# Mutating a minibinder against bacterial dephospho-CoA kinase

The target is dephospho-CoA kinase from bacteria.

Target sequence: MLVIGITGTLGSGKGTIVEHLVKKHGFRHYSVREFLLQEIEKQGLPPNRDSMVKVANTLRKQYTPYYIVAELFDQAVNEGKDAVIESIRTPGEVEFLRQQEHFLLIAVDADPYLRYQRIKKRKSETDNIDFATFIENEKREMTATDPNKQNLQKCIQMADIKFLNNGAVKDLTNQVDEALFGNR

Starting binder sequence: MRERLRNLGEWQLRRMIRAIRRYRRNSRFTRRELRRALRRIKRQEIEQARKIIREAAEEEARQ

Structure prediction before any mutation:
Amino acid sequence: MLVIGITGTLGSGKGTIVEHLVKKHGFRHYSVREFLLQEIEKQGLPPNRDSMVKVANTLRKQYTPYYIVAELFDQAVNEGKDAVIESIRTPGEVEFLRQQEHFLLIAVDADPYLRYQRIKKRKSETDNIDFATFIENEKREMTATDPNKQNLQKCIQMADIKFLNNGAVKDLTNQVDEALFGNR
Amino acid sequence: MRERLRNLGEWQLRRMIRAIRRYRRNSRFTRRELRRALRRIKRQEIEQARKIIREAAEEEARQ
């Protein structure tokens, strides 16, 4: 079995890879969102974003910052199928997963202007951030120095394989197939 | 600090029990694979416990 973790820049196409692995290669998808929704239901909380943030923060404080990712990994191993775990965002999560057998971390990136356009297209008119502001906000996230905050740059640097999504969807999925499964 | 260390220990014990149950249910999961999984879980517990102790000592030093 193979367990793939995905990290990458905002708007880079991480979801495209997840969908491709699930639909073409029969991978099981494990998401932090689905984990939190199940936990919210168990606790009888309203199924909204505030409940998800509260439950996630409580669990990470109660156990460890990588708790949710560790639980998802154990679920994948118990099921025993090829798996993709999305929303890996901290070096601690990567360090945990890299110690496991059968794990690969992939990163996805794309030209900043393309990512900006993709994000803007998905959002309504109410998200009118300009390109210069987008770059500055991303720079702060990429270089965060607090060990308890996201450090996306470090996660990307730790990736086993890096993909560049500057072209069509098929260009990205072909890169994935060649790198992970070969052209056989 | 004590509560955090107890929570960590209880969670890691649950993970060890899951690994043992998987070994018993799955003939393709070998004894050597189980032993490696249990060692990884224990090592991660020790690493996280050290972080909890260090963080508590650093917080106390700031006060």

All structures and binding effects described here come from computer modelling, with none measured by experiment.

## Trial 1

What does Q44Y, in the binder's second helix, do to the starting design?

Result: The variant scores below the starting design, which remains the reference, the best design so far. The original glutamine lies against target F96 and hydrogen bonds to target Q99. With tyrosine, the model cannot place the binder reliably, so there are no new contacts to compare. A rigid ring may suit this spot less well than a flexible amide.

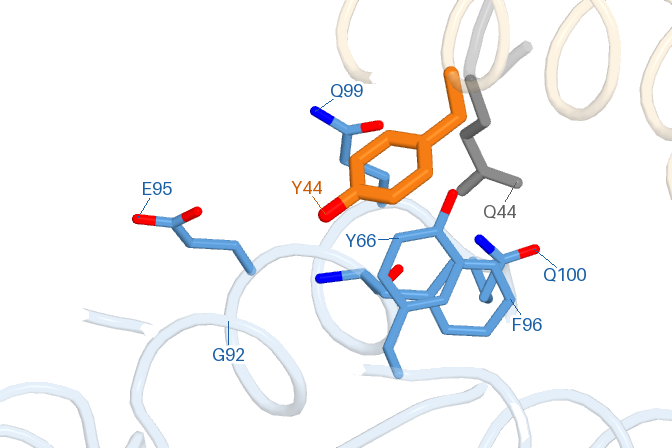
Q44Y near target Y66, F96 and Q99, with the old side chain in gray, the new one in orange and target residues in blue. Dashes in these pictures mark polar contacts in a single prediction; only those that persist from model to model count as bonds in the text.

## Trial 2

How does Q48E, one turn further along the helix, compare with the reference?

Result: Predicted affinity rises, and Q48E is carried forward. Glutamine touches target T64 and hydrogen bonds to it. Glutamate keeps that bond, adds another to target Y66 and rests against that tyrosine. Its carboxylate is a strong hydrogen-bond acceptor, which plausibly suits this loop of hydroxyl-bearing residues. Elsewhere, binder R14 gains a hydrogen bond to target Y67.

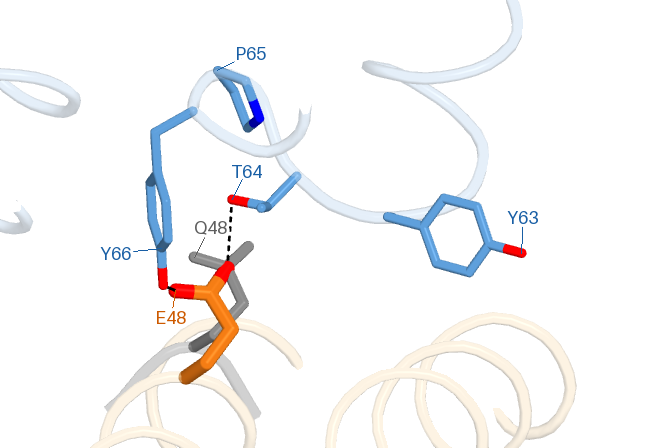
Q48E beside target Y63, T64, P65 and Y66.

## Trial 3

What happens when Q44Y is made with E48 in place?

Result: The model predicts a loss, and Q44 stays. This time the contacts can be read: tyrosine sits against target Y66 and F96 and hydrogen bonds to Y66. However, the glutamine's bond to target Q99 is gone, as is the one from binder E48 to target T64. The ring seems to disturb polar contacts worth more than the packing it adds, consistent with its poor showing in both backgrounds.

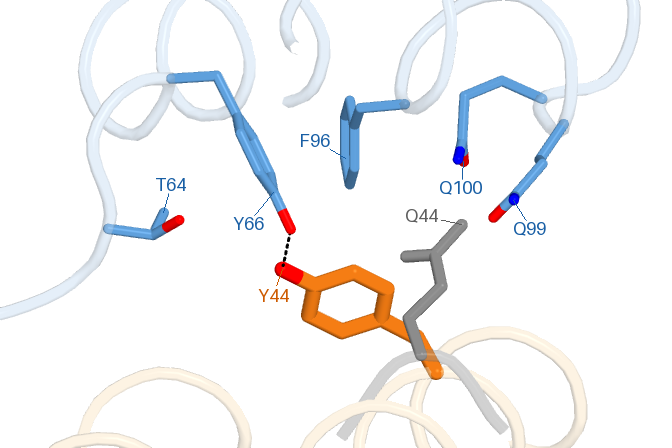
Q44Y with target T64, Y66, F96, Q99 and Q100.

## Trial 4

How does the design respond to R4H, near the start of the first helix?

Result: R4H is predicted to improve binding and joins the reference. Arginine has no lasting contact with the target, whereas histidine hydrogen bonds to the backbone of target K61 and Y63 and leans on Y63. A compact polar ring may be better suited to securing this end of a target helix. The gain comes even though binder N7 loses a bond to the backbone of target Q62, binder R14 loses its bond to target Y67, and binder R15 no longer packs against target D74.

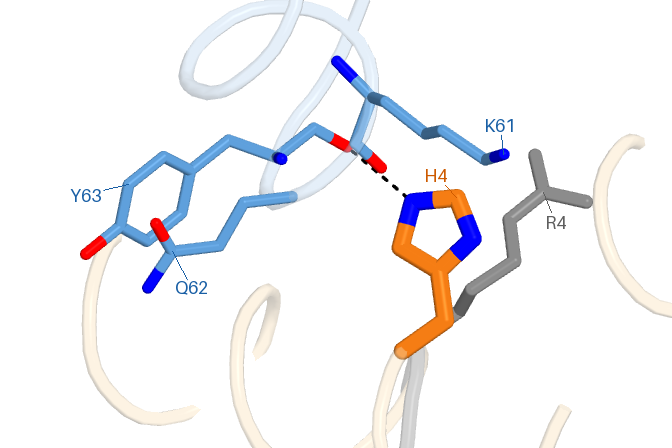
R4H next to target K61, Q62 and Y63.

## Trial 5

What is the effect of N7Q, which lengthens a first-helix side chain by one carbon?

Result: Predicted affinity falls sharply, so N7 is retained. Asparagine nestles against target Q62 and Y63, while the glutamine variant yields no trustworthy model of the complex. Both carry an amide, which suggests that length or shape matters here.

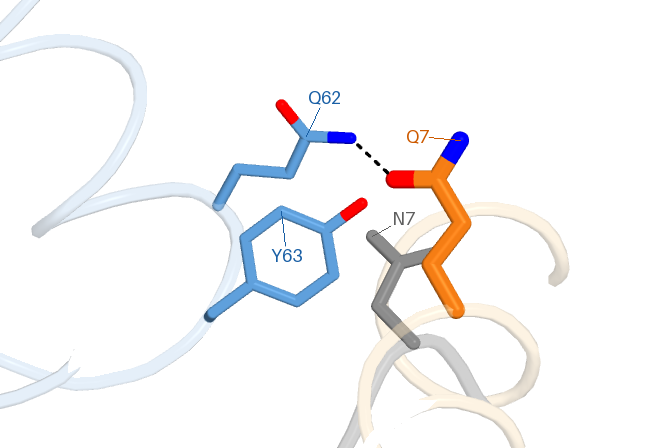
N7Q alongside target Q62 and Y63.

## Trial 6

What does L38M, in the second helix, change?

Result: By the model, the variant is far less likely to bind, and it is dropped. Leucine makes no persistent contact with the target, yet with methionine the binder has no dependable placement. The contacts do not explain this. One possibility is that leucine helps hold the binder's own helices together.

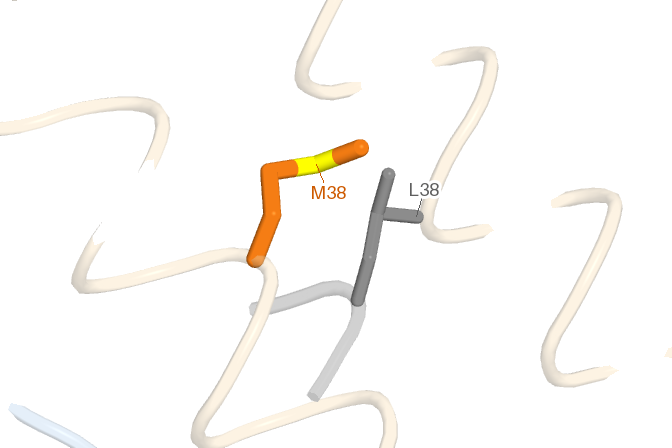
L38M overlaid on the earlier design's pose, with no target residue near enough to draw.

## Trial 7

How does Q12F/S27G/R32E, spread over both helices and the connecting loop, fare?

Result: The combination brings a predicted gain, and all three mutations enter the reference. None of the original residues contacts the target steadily, and among the replacements only F12 grazes it, at Y66. Other contacts shift: binder L8 now rests on target Y63, and binder R40 moves its packing from target E101 to Q100, adding a hydrogen bond there. Binder E48 stops packing against target T64. The binder may be seating itself differently, but no single mutation can take the credit.

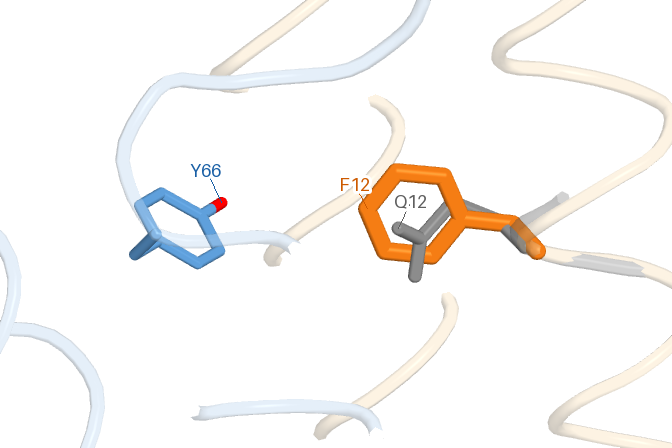
Q12F near target Y66.

## Trial 8

What follows from R22Y/R40Q/K51A, which removes a positive charge at each position?

Result: The variant scores far below the reference and is set aside. In the reference, binder R22 touches target V77 and hydrogen bonds to its backbone. Binder R40 lies along target Q99 and Q100, bonds to Q100 and forms a salt bridge with E101, while binder K51 has no regular partner. The variant's binding mode is too uncertain to read. Glutamine cannot form R40's salt bridge, a plausible cause, though the three changes are not separated.

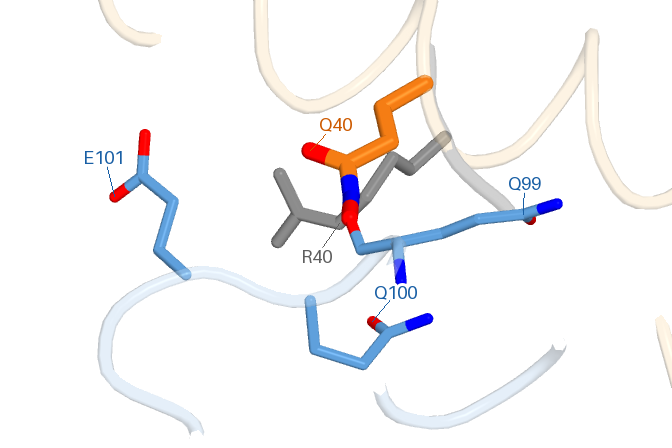
R40Q with target Q99, Q100 and E101.

## Trial 9

What does the model make of N7L/R22M/R36E?

Result: It predicts a large loss, leaving the reference unchanged. Binder L7 touches target Q62 and Y63 just as asparagine does. Binder M22 lies against target V77 and N78 but lacks the arginine's bond to the V77 backbone. R36E removes a salt bridge with target E101 and gives the binder a charge that could repel it.

New contacts elsewhere do not make up the difference: binder F29 meets target V77, binder R40 bonds to the backbone of target Q99, and binder E48 touches target T64 again. The lost polar interactions may be responsible, but each mutation's share is unknown.

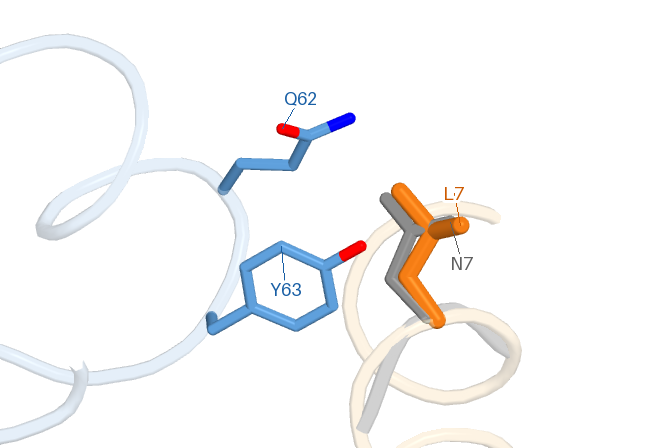
N7L beside target Q62 and Y63.

## Trial 10

How does A56V, late in the second helix, affect the design?

Result: Predicted affinity is essentially unchanged, and the reference keeps A56. Neither alanine nor valine engages the target. Binder W11 shifts its packing from target T64 to Y66, and binder E48 trades its hydrogen bond to T64 for simple contact. These rearrangements appear to have little net effect.

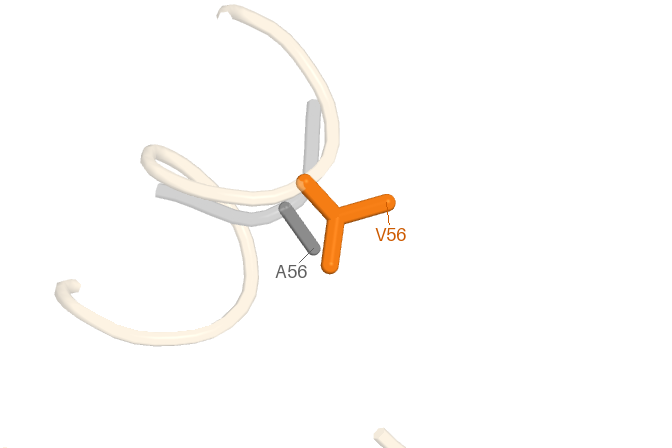
A56V, with no target residue close enough to show.

## Trial 11

Where does R14T/R36Q/K51G stand against the reference?

Result: It scores far lower and is discarded. Binder R14 only brushes target Y63 and Y67, and threonine loses even that. Binder Q36 gives up the salt bridge with target E101, and binder R40 loses its hydrogen bond to target Q100. Position 51 stays clear of the target, although glycine can destabilize a helix. As in trial 9, losing R36 accompanies a large predicted drop, which suggests its charge matters without isolating it.

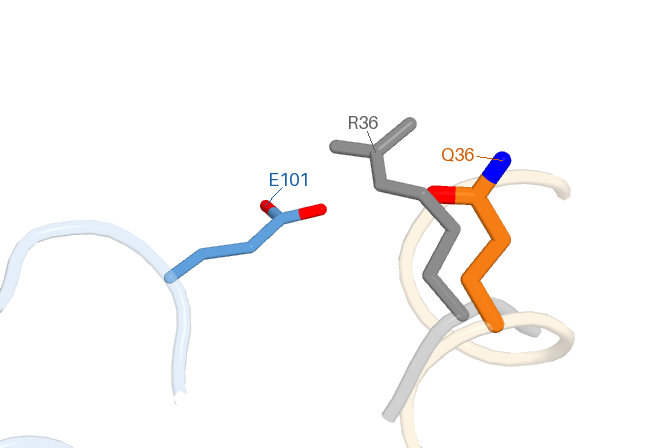
R36Q near target E101.

## Trial 12

What comes of R14L/R43F/E48D?

Result: The set is predicted to impair binding severely and is not kept. Binder R14 and R43 make only glancing contacts, the first with target Y63 and Y67, the second with target Q99. Binder E48 hydrogen bonds to both target T64 and Y66. No reliable complex emerges for the variant. Aspartate keeps the charge but may be too short to reach both partners, and the two hydrophobic replacements could also contribute.

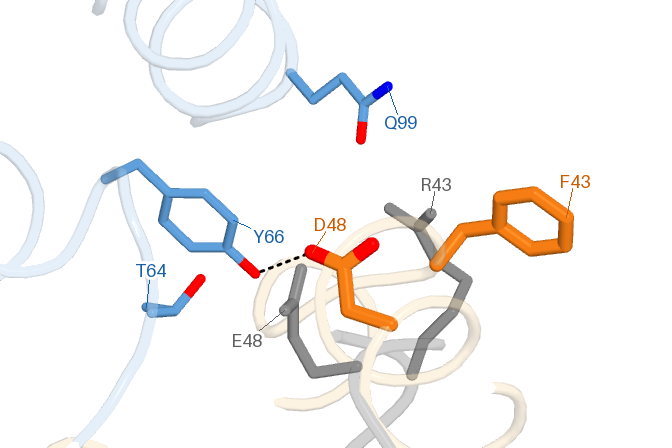
E48D and R43F with target T64, Y66 and Q99.

## Trial 13

What happens with phenylalanine or tyrosine at three binder positions, in H4F/N7F/E33Y?

Result: The model finds binding much less likely, so the reference stands. The variant's position on the target is unresolved. Phenylalanine's side chain cannot make binder H4's hydrogen bonds to the backbone of target K61 and Y63, and it may be a poor fit where binder N7 meets target Q62 and Y63. E33Y removes a negative charge close to target E101, which could help in principle, but any benefit is hidden in this combination.

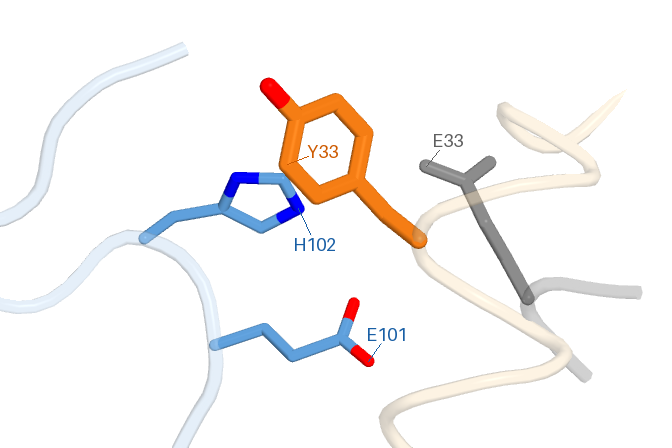
E33Y overlaid on the earlier design's pose, near target E101 and H102.

## Trial 14

How does W11F/R36N/Q44S, which shrinks three side chains, perform?

Result: Predicted affinity drops steeply, and none of the three is adopted. Binder W11 packs against target Y63, T64, Y67 and A70 and hydrogen bonds to E71. Phenylalanine is smaller and lacks the ring NH for that bond. Binder N36 cannot form a salt bridge with target E101, and binder S44 may fall short of target F96 and Q99. The model settles on no convincing arrangement, and any of these changes could be the cause.

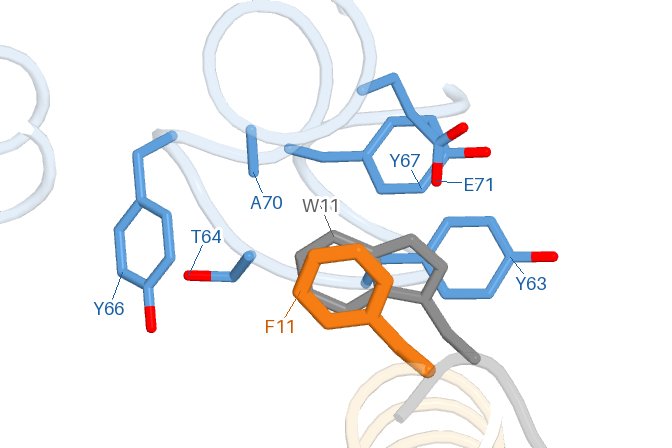
W11F among target Y63, T64, Y66, Y67, A70 and E71.

## Trial 15

What does R15K, a swap of one positive residue for another in the first helix, do?

Result: R15K gives a predicted loss, and arginine stays. Lysine preserves the salt bridge with target D74 but not the packing against target F96. Binder R40 also loses its packing and hydrogen bond with target Q100. Charge alone seems insufficient: arginine's broad, flat guanidinium group can pair with an acid while lying against an aromatic ring.

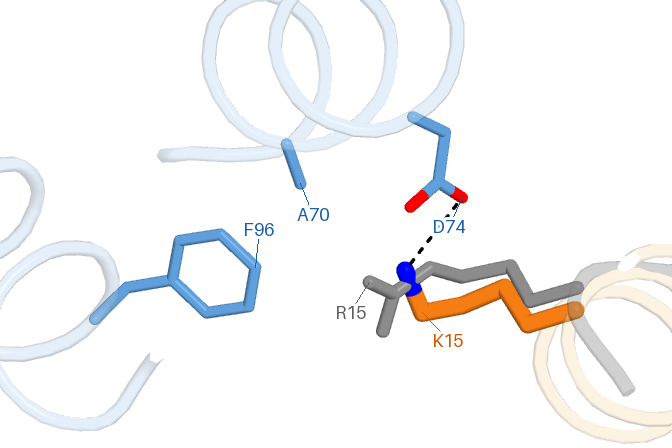
R15K with target A70, D74 and F96.

## Trial 16

What is the effect of I17V/R35E/I52V, spanning both helices?

Result: The variant scores above the reference and replaces it. None of these positions holds a steady target contact before or after, so the contacts leave the gain unexplained. Altered packing within the binder or a lower net positive charge might contribute, but the mutations are only tested together.

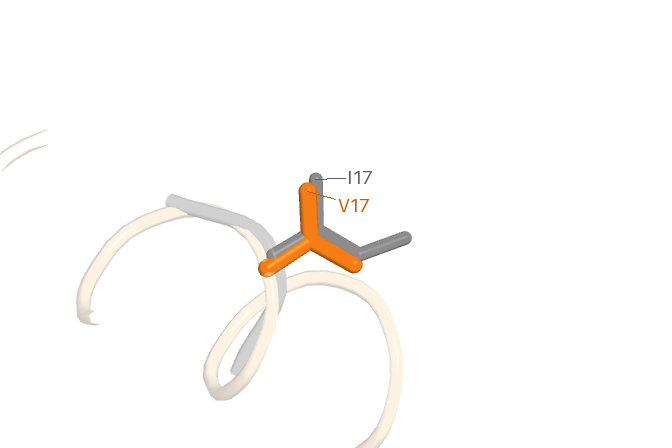
I17V, with no target residue within drawing range.

## What does this target want from a binder?

The best design is that of trial 16, carrying R4H/Q12F/I17V/S27G/R32E/R35E/Q48E/I52V. It scores far above the starting design, and its interface is predicted with confidence.

Final binder sequence: MREHLRNLGEWFLRRMVRAIRRYRRNGRFTREELERALRRIKRQEIEEARKVIREAAEEEARQ

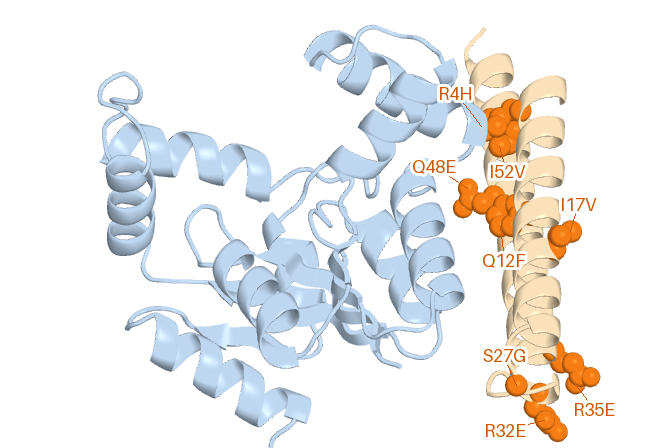
The final complex, with the target in pale blue, the binder in pale orange and side chains that differ from the start as orange spheres.

On the binder's first helix, the predictions favor a compact hydrogen-bonding ring, H4, at the backbone of target K61 and Y63, with binder N7 and L8 against Y63. The large ring of binder W11 covers target Y63, T64, Y67 and A70 and bonds to E71. Arginines suit the acidic patch: binder R15 pairs with target D74 while touching F96, and binder R18 pairs with target E71 and D74. Further along, binder R22 rests on target V77 and binder R25 bonds to target N78, though neither R18 nor R25 is varied here.

On the second helix, they favor the positive R36 and R40 facing target E101, the amide of Q44 at target F96 and Q99, and the carboxylate of E48 at target T64 and Y66. Binder E33 still sits near the like charge of target E101, and the value of replacing it alone is unknown.

The clearest changes to avoid, each predicted to impair binding on its own, are Q44Y, N7Q, R15K and L38M, the last despite L38 having no steady target contact. Removing the arginines facing target E101, or shrinking binder W11 or E48, also looks risky, though that evidence comes only from combined mutations.